# Side-chain swaps in a nanobody against a bacterial nucleoid-associated protein

The target, a bacterial nucleoid-associated protein: MFNKLKQIKDLRNQAKTMQAQLAEIVVVGKGNGGKIMVTLDGNQVVQGVKVEEGQSTSEIENGFKNAMQDATKQLQREMAMKMKDLGGLEAFKEMLG

The starting nanobody, numbered sequentially like the target: QVQLVESGGGLVQPGGSLRLSCAASGSSSKALLMGWYRQAPGEQRESVASMPRLGGIYYADSVKGRFTISRDNAKNTVALQMNSLKPEDTAVYYCHAKYLRGDEIVDYWGQGTQVTVSS

Predicted starting complex, target first:
């Protein structure tokens, strides 16, 4: 019983530490040639959206989807680079724990 | 350009308290994330606390329950209240911020303020 409670607490602490590290990763996704920008962090929190004037509702809707896809791709690349900087897959697995 | 200026460091006895402050200037936009890092001699700079504009506040395990980060958006400042200080907290403390400049994320660092915890 106590070993399982300690394991759950350790997993919760590791998750909080990972959330802190992920908050440091911030990317900017673009849509409509840069007329829409979405700022996304590693916890997938949208930190900001910028929309240039003069776009129709349909253009904004499609551009936002594209900006989010772009931001997600950048985030995936940032995660891959962080894994490489930490000494590859084994070091990254130890960080996740 | 964005400039970060720290203040509030100094010498304090174990168990004491200090409050660090950091003022950001040179941008009309708000930082996406503000936080504090520290570096002891011969060690790598490590994150102490960070506060994204949106989302949860984060602390290093070694300071949880003793340190509190806060932001004053009207003054564009971030502060670190440090209580129950230990000799292991001795380091140079750096203010850190991430900004969206144009279409890029840019990191800014202060020059650092020394915190020394010694009897």
């Amino acid at each position: 019983m106590f070993n399982k409670l300690k394991q759950i607490k350790d997993l919760r602490n590791q998750a909080k530490t990972m959330q802190a590290q992920l908050a440091e990763i911030v990317v900017v996704g673009k849509g409509n040639g840069g007329k829409i920008m979405v700022t996304l962090d590693g916890n997938q929190v949208v930190q900001g959206v910028k929309v240039e004037e003069g776009q129709s509702t349909s253009e904004i809707e499609n551009g936002f989807k594209n900006a989010m896809q772009d931001a997600t791709k950048q985030l995936q690349r940032e995660m891959a680079m962080k894994m490489k900087d930490l000494g590859g897959l084994e070091a990254f697995k130890e960080m996740l724990g | 350009q964005v400039q970060l200026v720290e203040s509030g460091g100094g010498l304090v006895q174990p168990g004491g308290s200090l409050r660090l402050s950091c003022a950001a200037s040179g941008s009309s936009s708000k930082a996406l994330l503000m936080g504090w890092y520290r570096q002891a001699p011969g060690e790598q700079r490590e994150s102490v606390a960070s506060m994204p504009r949106l989302g949860g506040i984060y602390y290093a395990d070694s300071v949880k329950g003793r340190f509190t980060i806060s932001r004053d958006n009207a003054k564009n400042t971030v502060a670190l209240q440090m209580n129950s200080l230990k000799p292991e907290d001795t380091a140079v403390y750096y203010c850190h911020a991430k900004y969206l400049r144009g279409d890029e994320i840019v990191d800014y660092w202060g020059q650092g303020t020394q915190v020394t915890v010694s009897s």

All structures and binding effects described here were computed from models of the complex, not measured.

## Arginine 53 to leucine, leucine 54 to isoleucine, aspartate 103 to glutamate

The starting nanobody served as the first template, the best design so far. Its CDR2 residues Arg53 and Leu54 hydrogen-bonded to target Gln47, while Asp103 in CDR3 formed a salt bridge with target Lys30. With all three swapped, predicted affinity was far lower. No reliable binding arrangement emerged, and no single swap could be blamed.

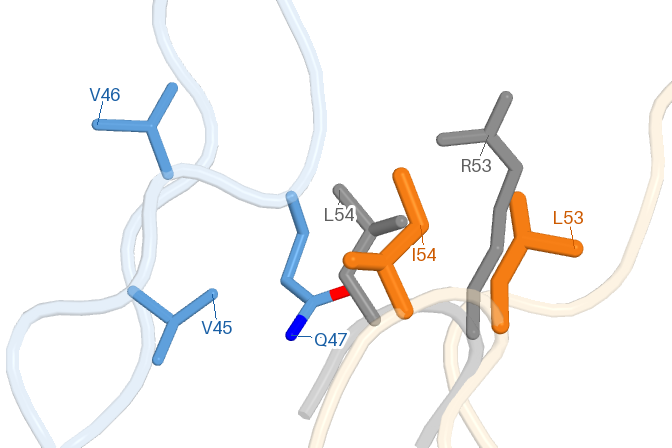
Leucine 54 to isoleucine and arginine 53 to leucine, overlaid on the template's pose near Val45, Val46 and Gln47, with old side chains gray, new ones orange and target residues blue. Dashes in these pictures mark polar contacts in a single prediction; a bond that most other predictions lack is treated as absent in the text.

## Leucine 33 to phenylalanine

Leu33, in CDR1, rested against target Glu24. This candidate was predicted to bind more tightly and became the template. Phe33 reached both Ala23 and Glu24, suggesting that its broad ring covered more of the target helix.

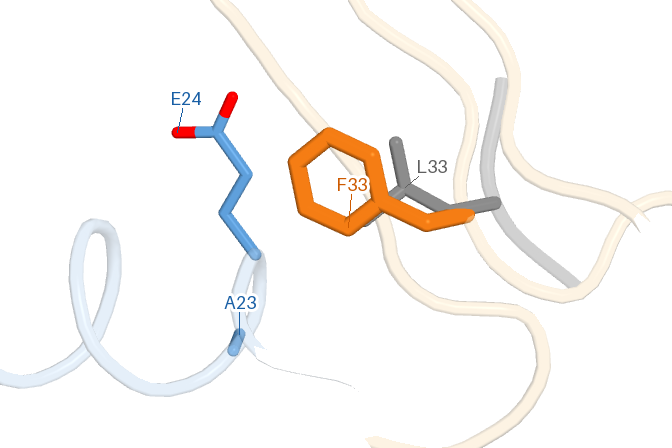
Leucine 33 to phenylalanine beside target Ala23 and Glu24.

## Proline 52 to serine

Pro52, in CDR2, lay against target Ala23. The swap left predicted affinity far lower, with no dependable pose. Serine may have loosened a loop that the proline ring had held in shape.

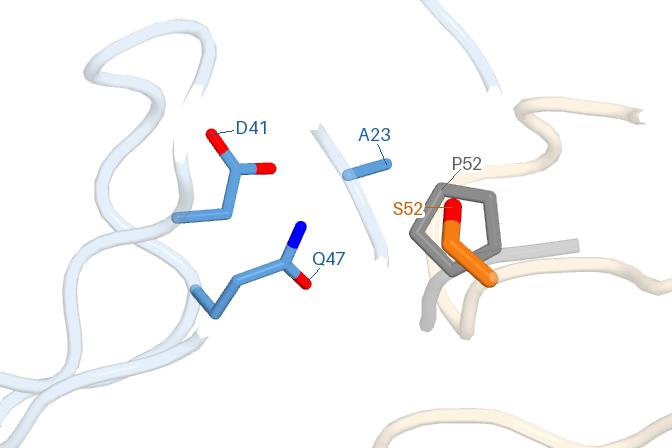
Proline 52 to serine near target Ala23, Asp41 and Gln47.

## Proline 52 to histidine, leucine 54 to glutamine, aspartate 103 to glutamine

These binder residues touched target Ala23, Gln47 and Lys30, respectively. The candidate was predicted to bind far more weakly and could not be placed with confidence. Losing the proline might have sufficed, although neutral Gln103 also ruled out the salt bridge.

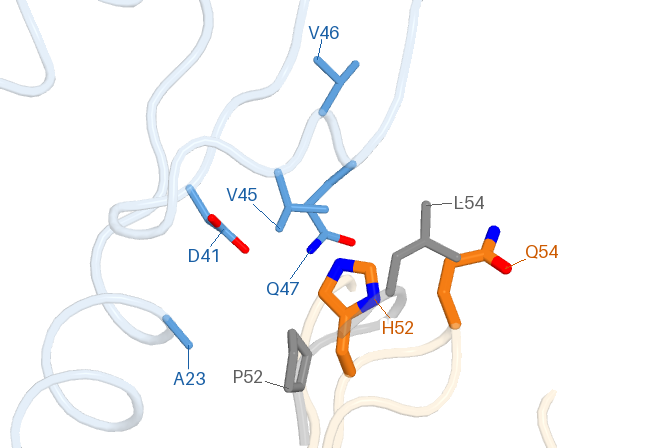
Leucine 54 to glutamine and proline 52 to histidine, overlaid on the template's pose near target Ala23, Asp41 and Gln47.

## Arginine 53 to leucine, aspartate 103 to glutamate

In the template, Arg53 bonded to the backbone of target Gln47, and Asp103 paired with target Lys30. Predicted affinity was again far lower, and the pose uncertain. Since glutamate retained the negative charge, the arginine swap was the likelier cause.

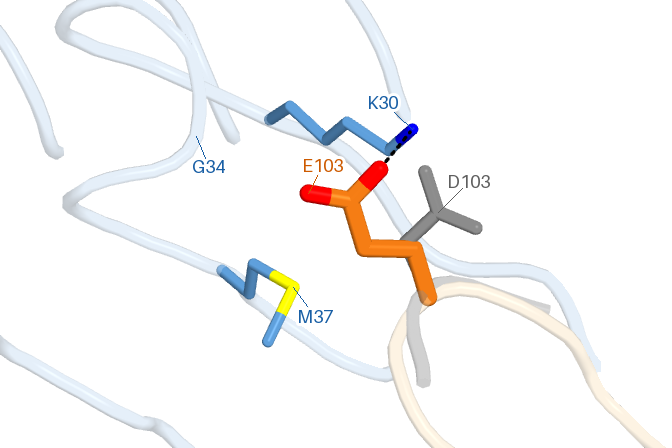
Aspartate 103 to glutamate near target Lys30, Gly34 and Met37.

## Arginine 53 to leucine

This candidate changed only the arginine that bonded to the backbone of target Gln47. It was predicted to bind far more weakly, without a credible pose. A leucine side chain cannot donate hydrogen bonds, so an anchor was probably lost, which could also account for both earlier candidates containing this swap.

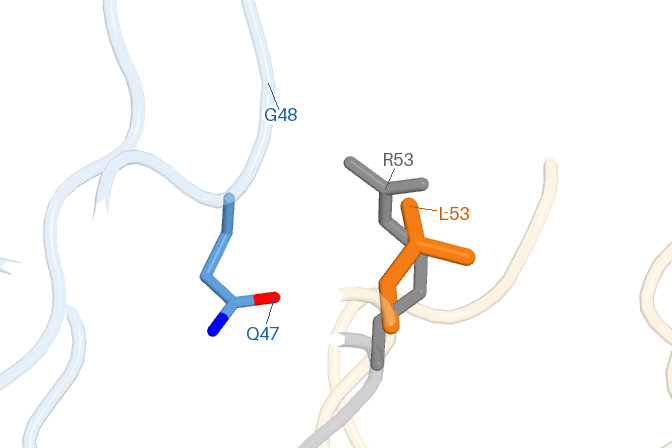
Arginine 53 to leucine beside target Gln47 and Gly48.

## Lysine 30 to serine, leucine 54 to isoleucine, aspartate 103 to glutamate

The binder's Lys30, in CDR1, had no steady target contact. Leu54 touched target Gln47, and Asp103 paired with the target's own Lys30. Predicted affinity was higher, and all three swaps entered the template.

Ile54 kept the backbone hydrogen bond to Gln47 and added target Val45, while Glu103 kept the salt bridge and reached target Met37. Ser30 made no steady contact. Binder Leu32 and Leu100 also gained target Gln47 and Thr39, respectively. Broader packing with the polar anchors intact plausibly helped, though no swap was isolated.

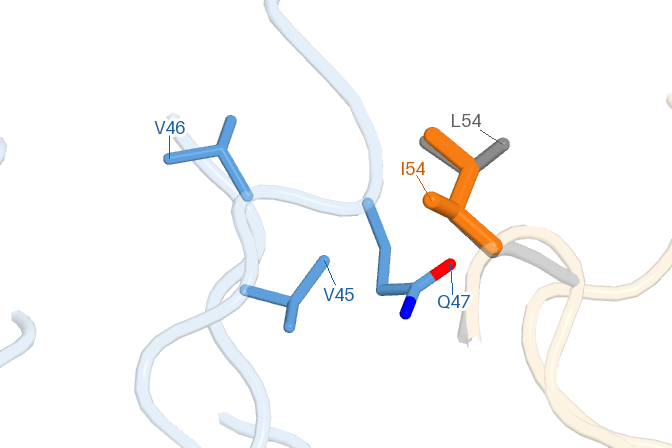
Leucine 54 to isoleucine beside target Val45, Val46 and Gln47.

## Serine 28 to aspartate, isoleucine 57 to glycine

Neither Ser28 in CDR1 nor Ile57 in CDR2 touched the target consistently. The candidate was predicted to bind more tightly and became the template. The new residues also lacked steady contacts, but binder Tyr58 spread from target Ala20 onto Gln19 and Ala23, while Leu100 lost target Lys50. Glycine may have let the neighboring tyrosine settle against the helix, although either swap could have contributed.

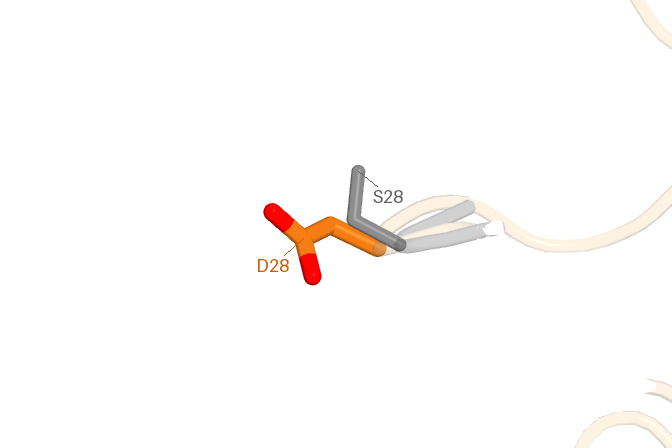
Serine 28 to aspartate, with no target residue close enough to draw.

## Proline 52 to lysine

By now, Pro52 only grazed target Asp41 and Gln47. With lysine, predicted affinity was lower, and the template stood. Lys52 formed a salt bridge with Asp41, and binder Leu100 and Glu103 gained contacts, but Ile54 lost target Val45 and Lys98 lost target Val26. The new charge pair apparently could not make up for the lost packing or the proline's hold on the loop.

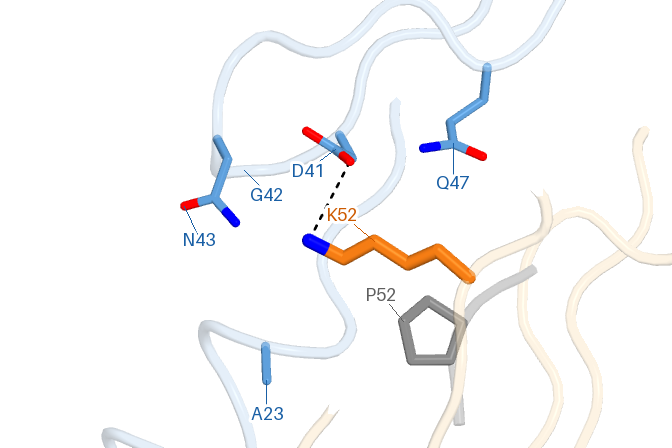
Proline 52 to lysine near target Ala23, Asp41, Asn43 and Gln47.

## Leucine 32 to arginine, phenylalanine 33 to tryptophan, arginine 53 to lysine

Leu32, in CDR1, nestled against target Val26, Thr39 and Gln47. Phe33 covered target Ala23 and Glu24, and Arg53 bonded to Gln47. The candidate was predicted to bind far more weakly, and no convincing pose remained. A charge on a largely nonpolar patch, a bulkier ring and a shorter hydrogen-bond donor were all possible causes.

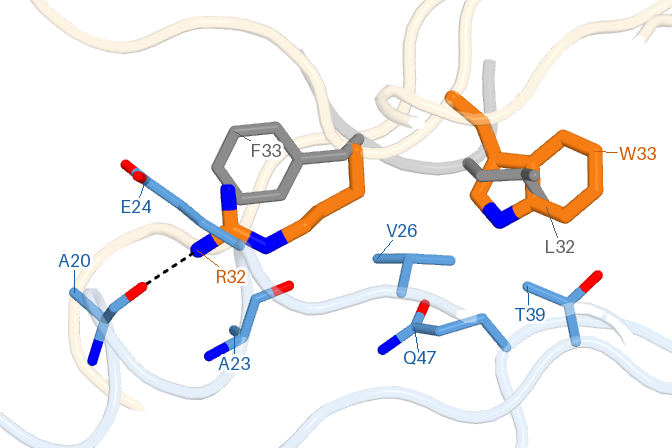
Leucine 32 to arginine and phenylalanine 33 to tryptophan near target Ala23, Glu24, Val26 and Thr39.

## Isoleucine 54 to alanine, glutamate 103 to isoleucine

Ile54 lay against target Val45 and Gln47, while Glu103 met target Lys30 and Met37. Far lower predicted affinity followed, with no trustworthy pose. Alanine offered less packing surface and isoleucine could not form a salt bridge, so either loss might have been responsible.

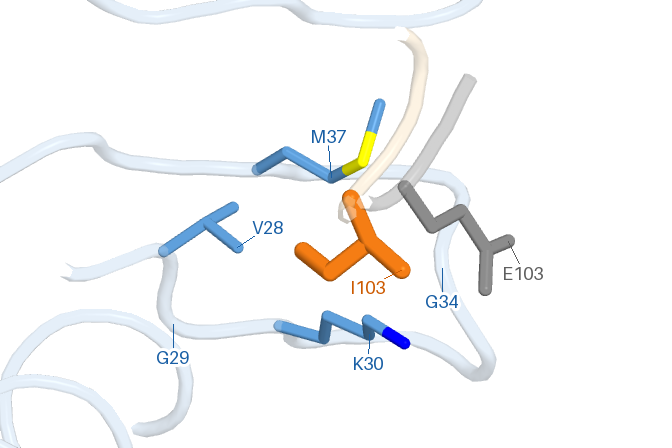
Glutamate 103 to isoleucine, overlaid on the template's pose near target Val28, Lys30 and Met37.

## Leucine 32 to asparagine, phenylalanine 33 to tyrosine

These CDR1 neighbors covered the target's Val26, Thr39 and Gln47 patch and the helix at Ala23 and Glu24. The candidate was predicted to bind far more weakly, and its placement was unresolved. Both swaps added polar groups, which may have been costly to bury there.

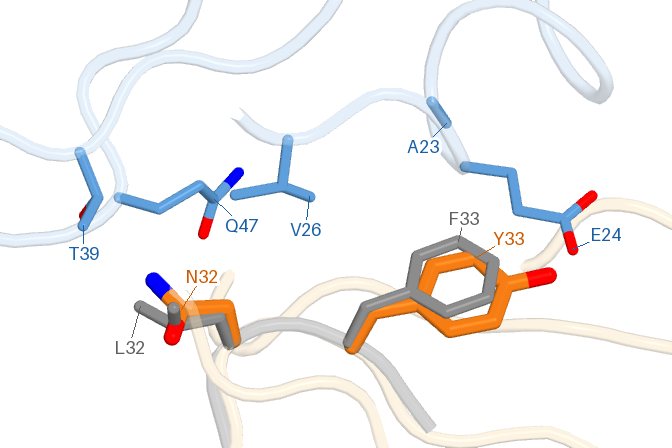
Phenylalanine 33 to tyrosine and leucine 32 to asparagine, overlaid on the template's pose near target Ala23, Glu24, Val26 and Thr39.

## Leucine 32 to glutamine, tyrosine 58 to proline

Leu32 touched target Val26, Thr39 and Gln47, while Tyr58, in CDR2, spanned target Gln19, Ala20 and Ala23. Predicted affinity was far lower. Gln32 hydrogen-bonded to Thr39 but lost its other partners, and Pro58 retained only Ala20. The added bond seemingly did not offset the reduced packing at both sites.

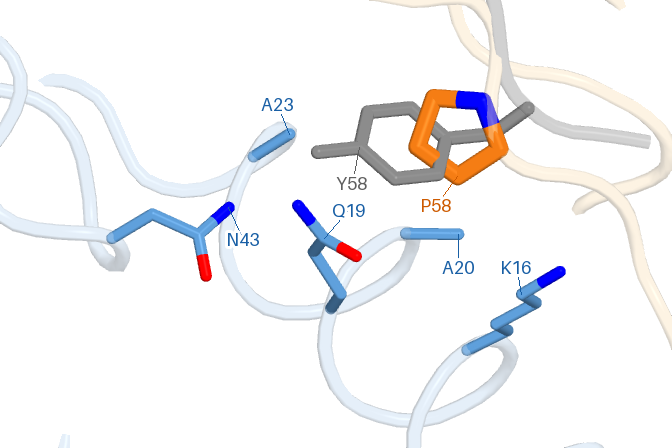
Tyrosine 58 to proline near target Gln19, Ala20 and Ala23.

## Glycine 102 to arginine

Gly102, in CDR3, only brushed target Met37. Predicted affinity was essentially unchanged, and the template was kept. Arg102 made equally little contact, suggesting that its side chain lay outside the interface.

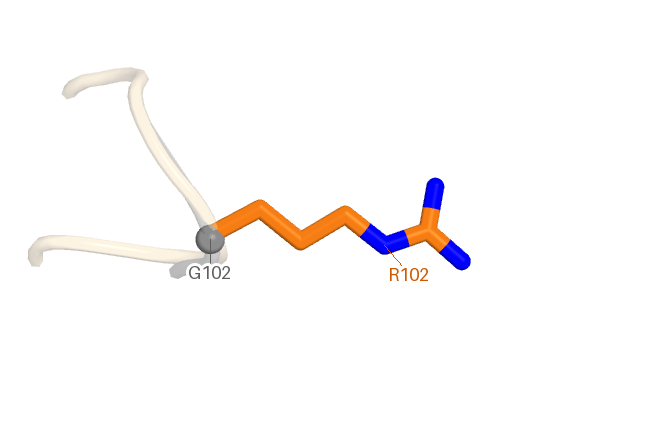
Glycine 102 to arginine, with no target residue close enough to draw.

## Arginine 53 to glutamine, tyrosine 58 to serine

Arg53 bonded to target Gln47, and Tyr58 lay along the target helix. This candidate was predicted to bind far more weakly. Gln53 scarcely reached Gln47, Ser58 touched only target Ala20, and binder Leu32 lost target Val26. Both replacements were probably too short for their roles, though their effects could not be separated.

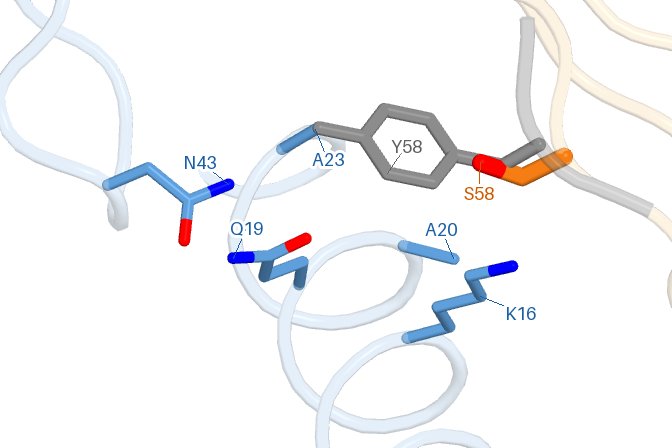
Tyrosine 58 to serine near target Gln19, Ala20 and Ala23.

## Glycine 102 to asparagine

This swap returned to the glycine that skimmed target Met37. Predicted affinity stayed about level, so the swap was not adopted. Asn102 had no steady contact, and a new backbone hydrogen bond from binder Glu103 to target Lys30 brought no evident benefit.

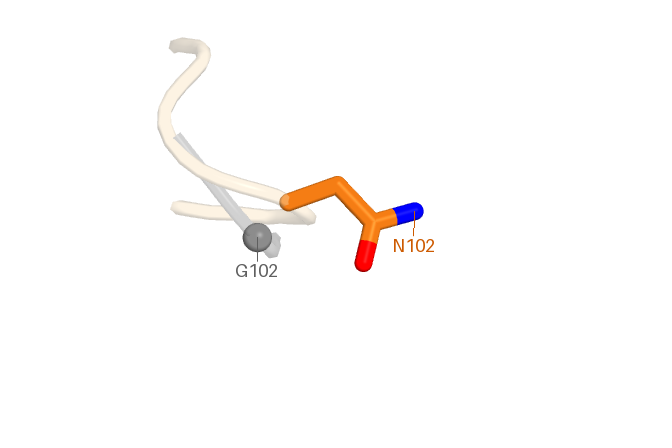
Glycine 102 to asparagine, with no target residue close enough to draw.

## Phenylalanine 33 to lysine, proline 52 to aspartate, isoleucine 54 to methionine

Phe33 covered target Ala23 and Glu24, Pro52 lay near target Asp41, and Ile54 met target Val45 and Gln47. Predicted affinity was far lower, and the models gave no firm pose. Removing the aromatic ring and the proline repeated no beneficial change, and Asp52 may also have repelled Asp41, but the cause remained unresolved.

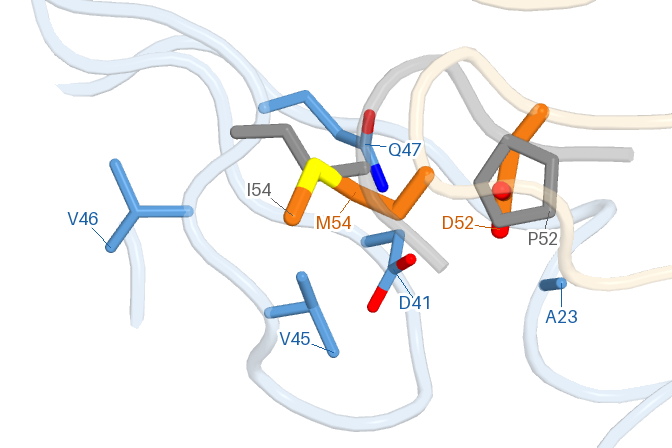
Isoleucine 54 to methionine and proline 52 to aspartate near target Asp41, Val45 and Gln47.

## The final design and the target's preferences

The best design was the last template, carrying Asp28, Ser30, Phe33, Ile54, Gly57 and Glu103: QVQLVESGGGLVQPGGSLRLSCAASGSDSSALFMGWYRQAPGEQRESVASMPRIGGGYYADSVKGRFTISRDNAKNTVALQMNSLKPEDTAVYYCHAKYLRGEEIVDYWGQGTQVTVSS

It was predicted to bind far more tightly than the starting nanobody, with moderate confidence in the modelled interface.

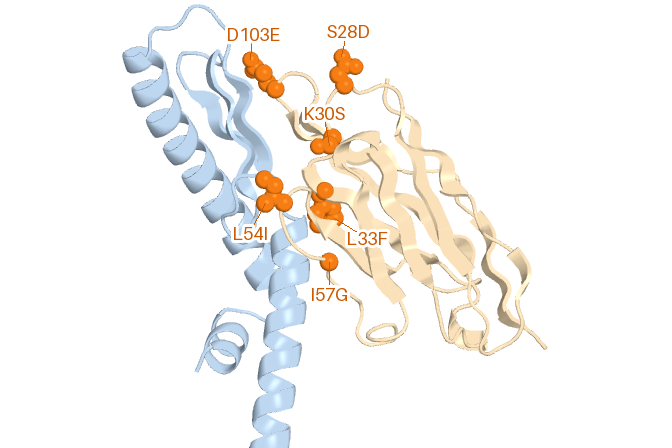
The final complex, with the target pale blue, the binder pale orange and the changed side chains as orange spheres.

The predictions favored aromatic cover for the target helix, with binder Phe33 on Ala23 and Glu24 and Tyr58 across Gln19, Ala20 and Ala23. They favored aliphatic side chains on the target's strands and adjoining loop: Leu32 against Val26 and Thr39, and Ile54 against Val45 and Gln47. Binder Lys98, Leu100 and Ile105 also covered the strand from Val26 to Val28, and framework Tyr37 hydrogen-bonded to target Glu24, but none of these was varied.

The preferred polar anchors were Arg53, bonding to target Gln47, and an acidic residue at binder position 103, facing target Lys30. Pro52 appeared to matter for loop shape, whereas position 102 tolerated both replacements without gain. The predictions argued against replacing Pro52 or Arg53 and, less directly because those swaps came in groups, against polar residues at 32, small ones at 58 and uncharged ones at 103. New polar bonds did not pay when packing was lost alongside them.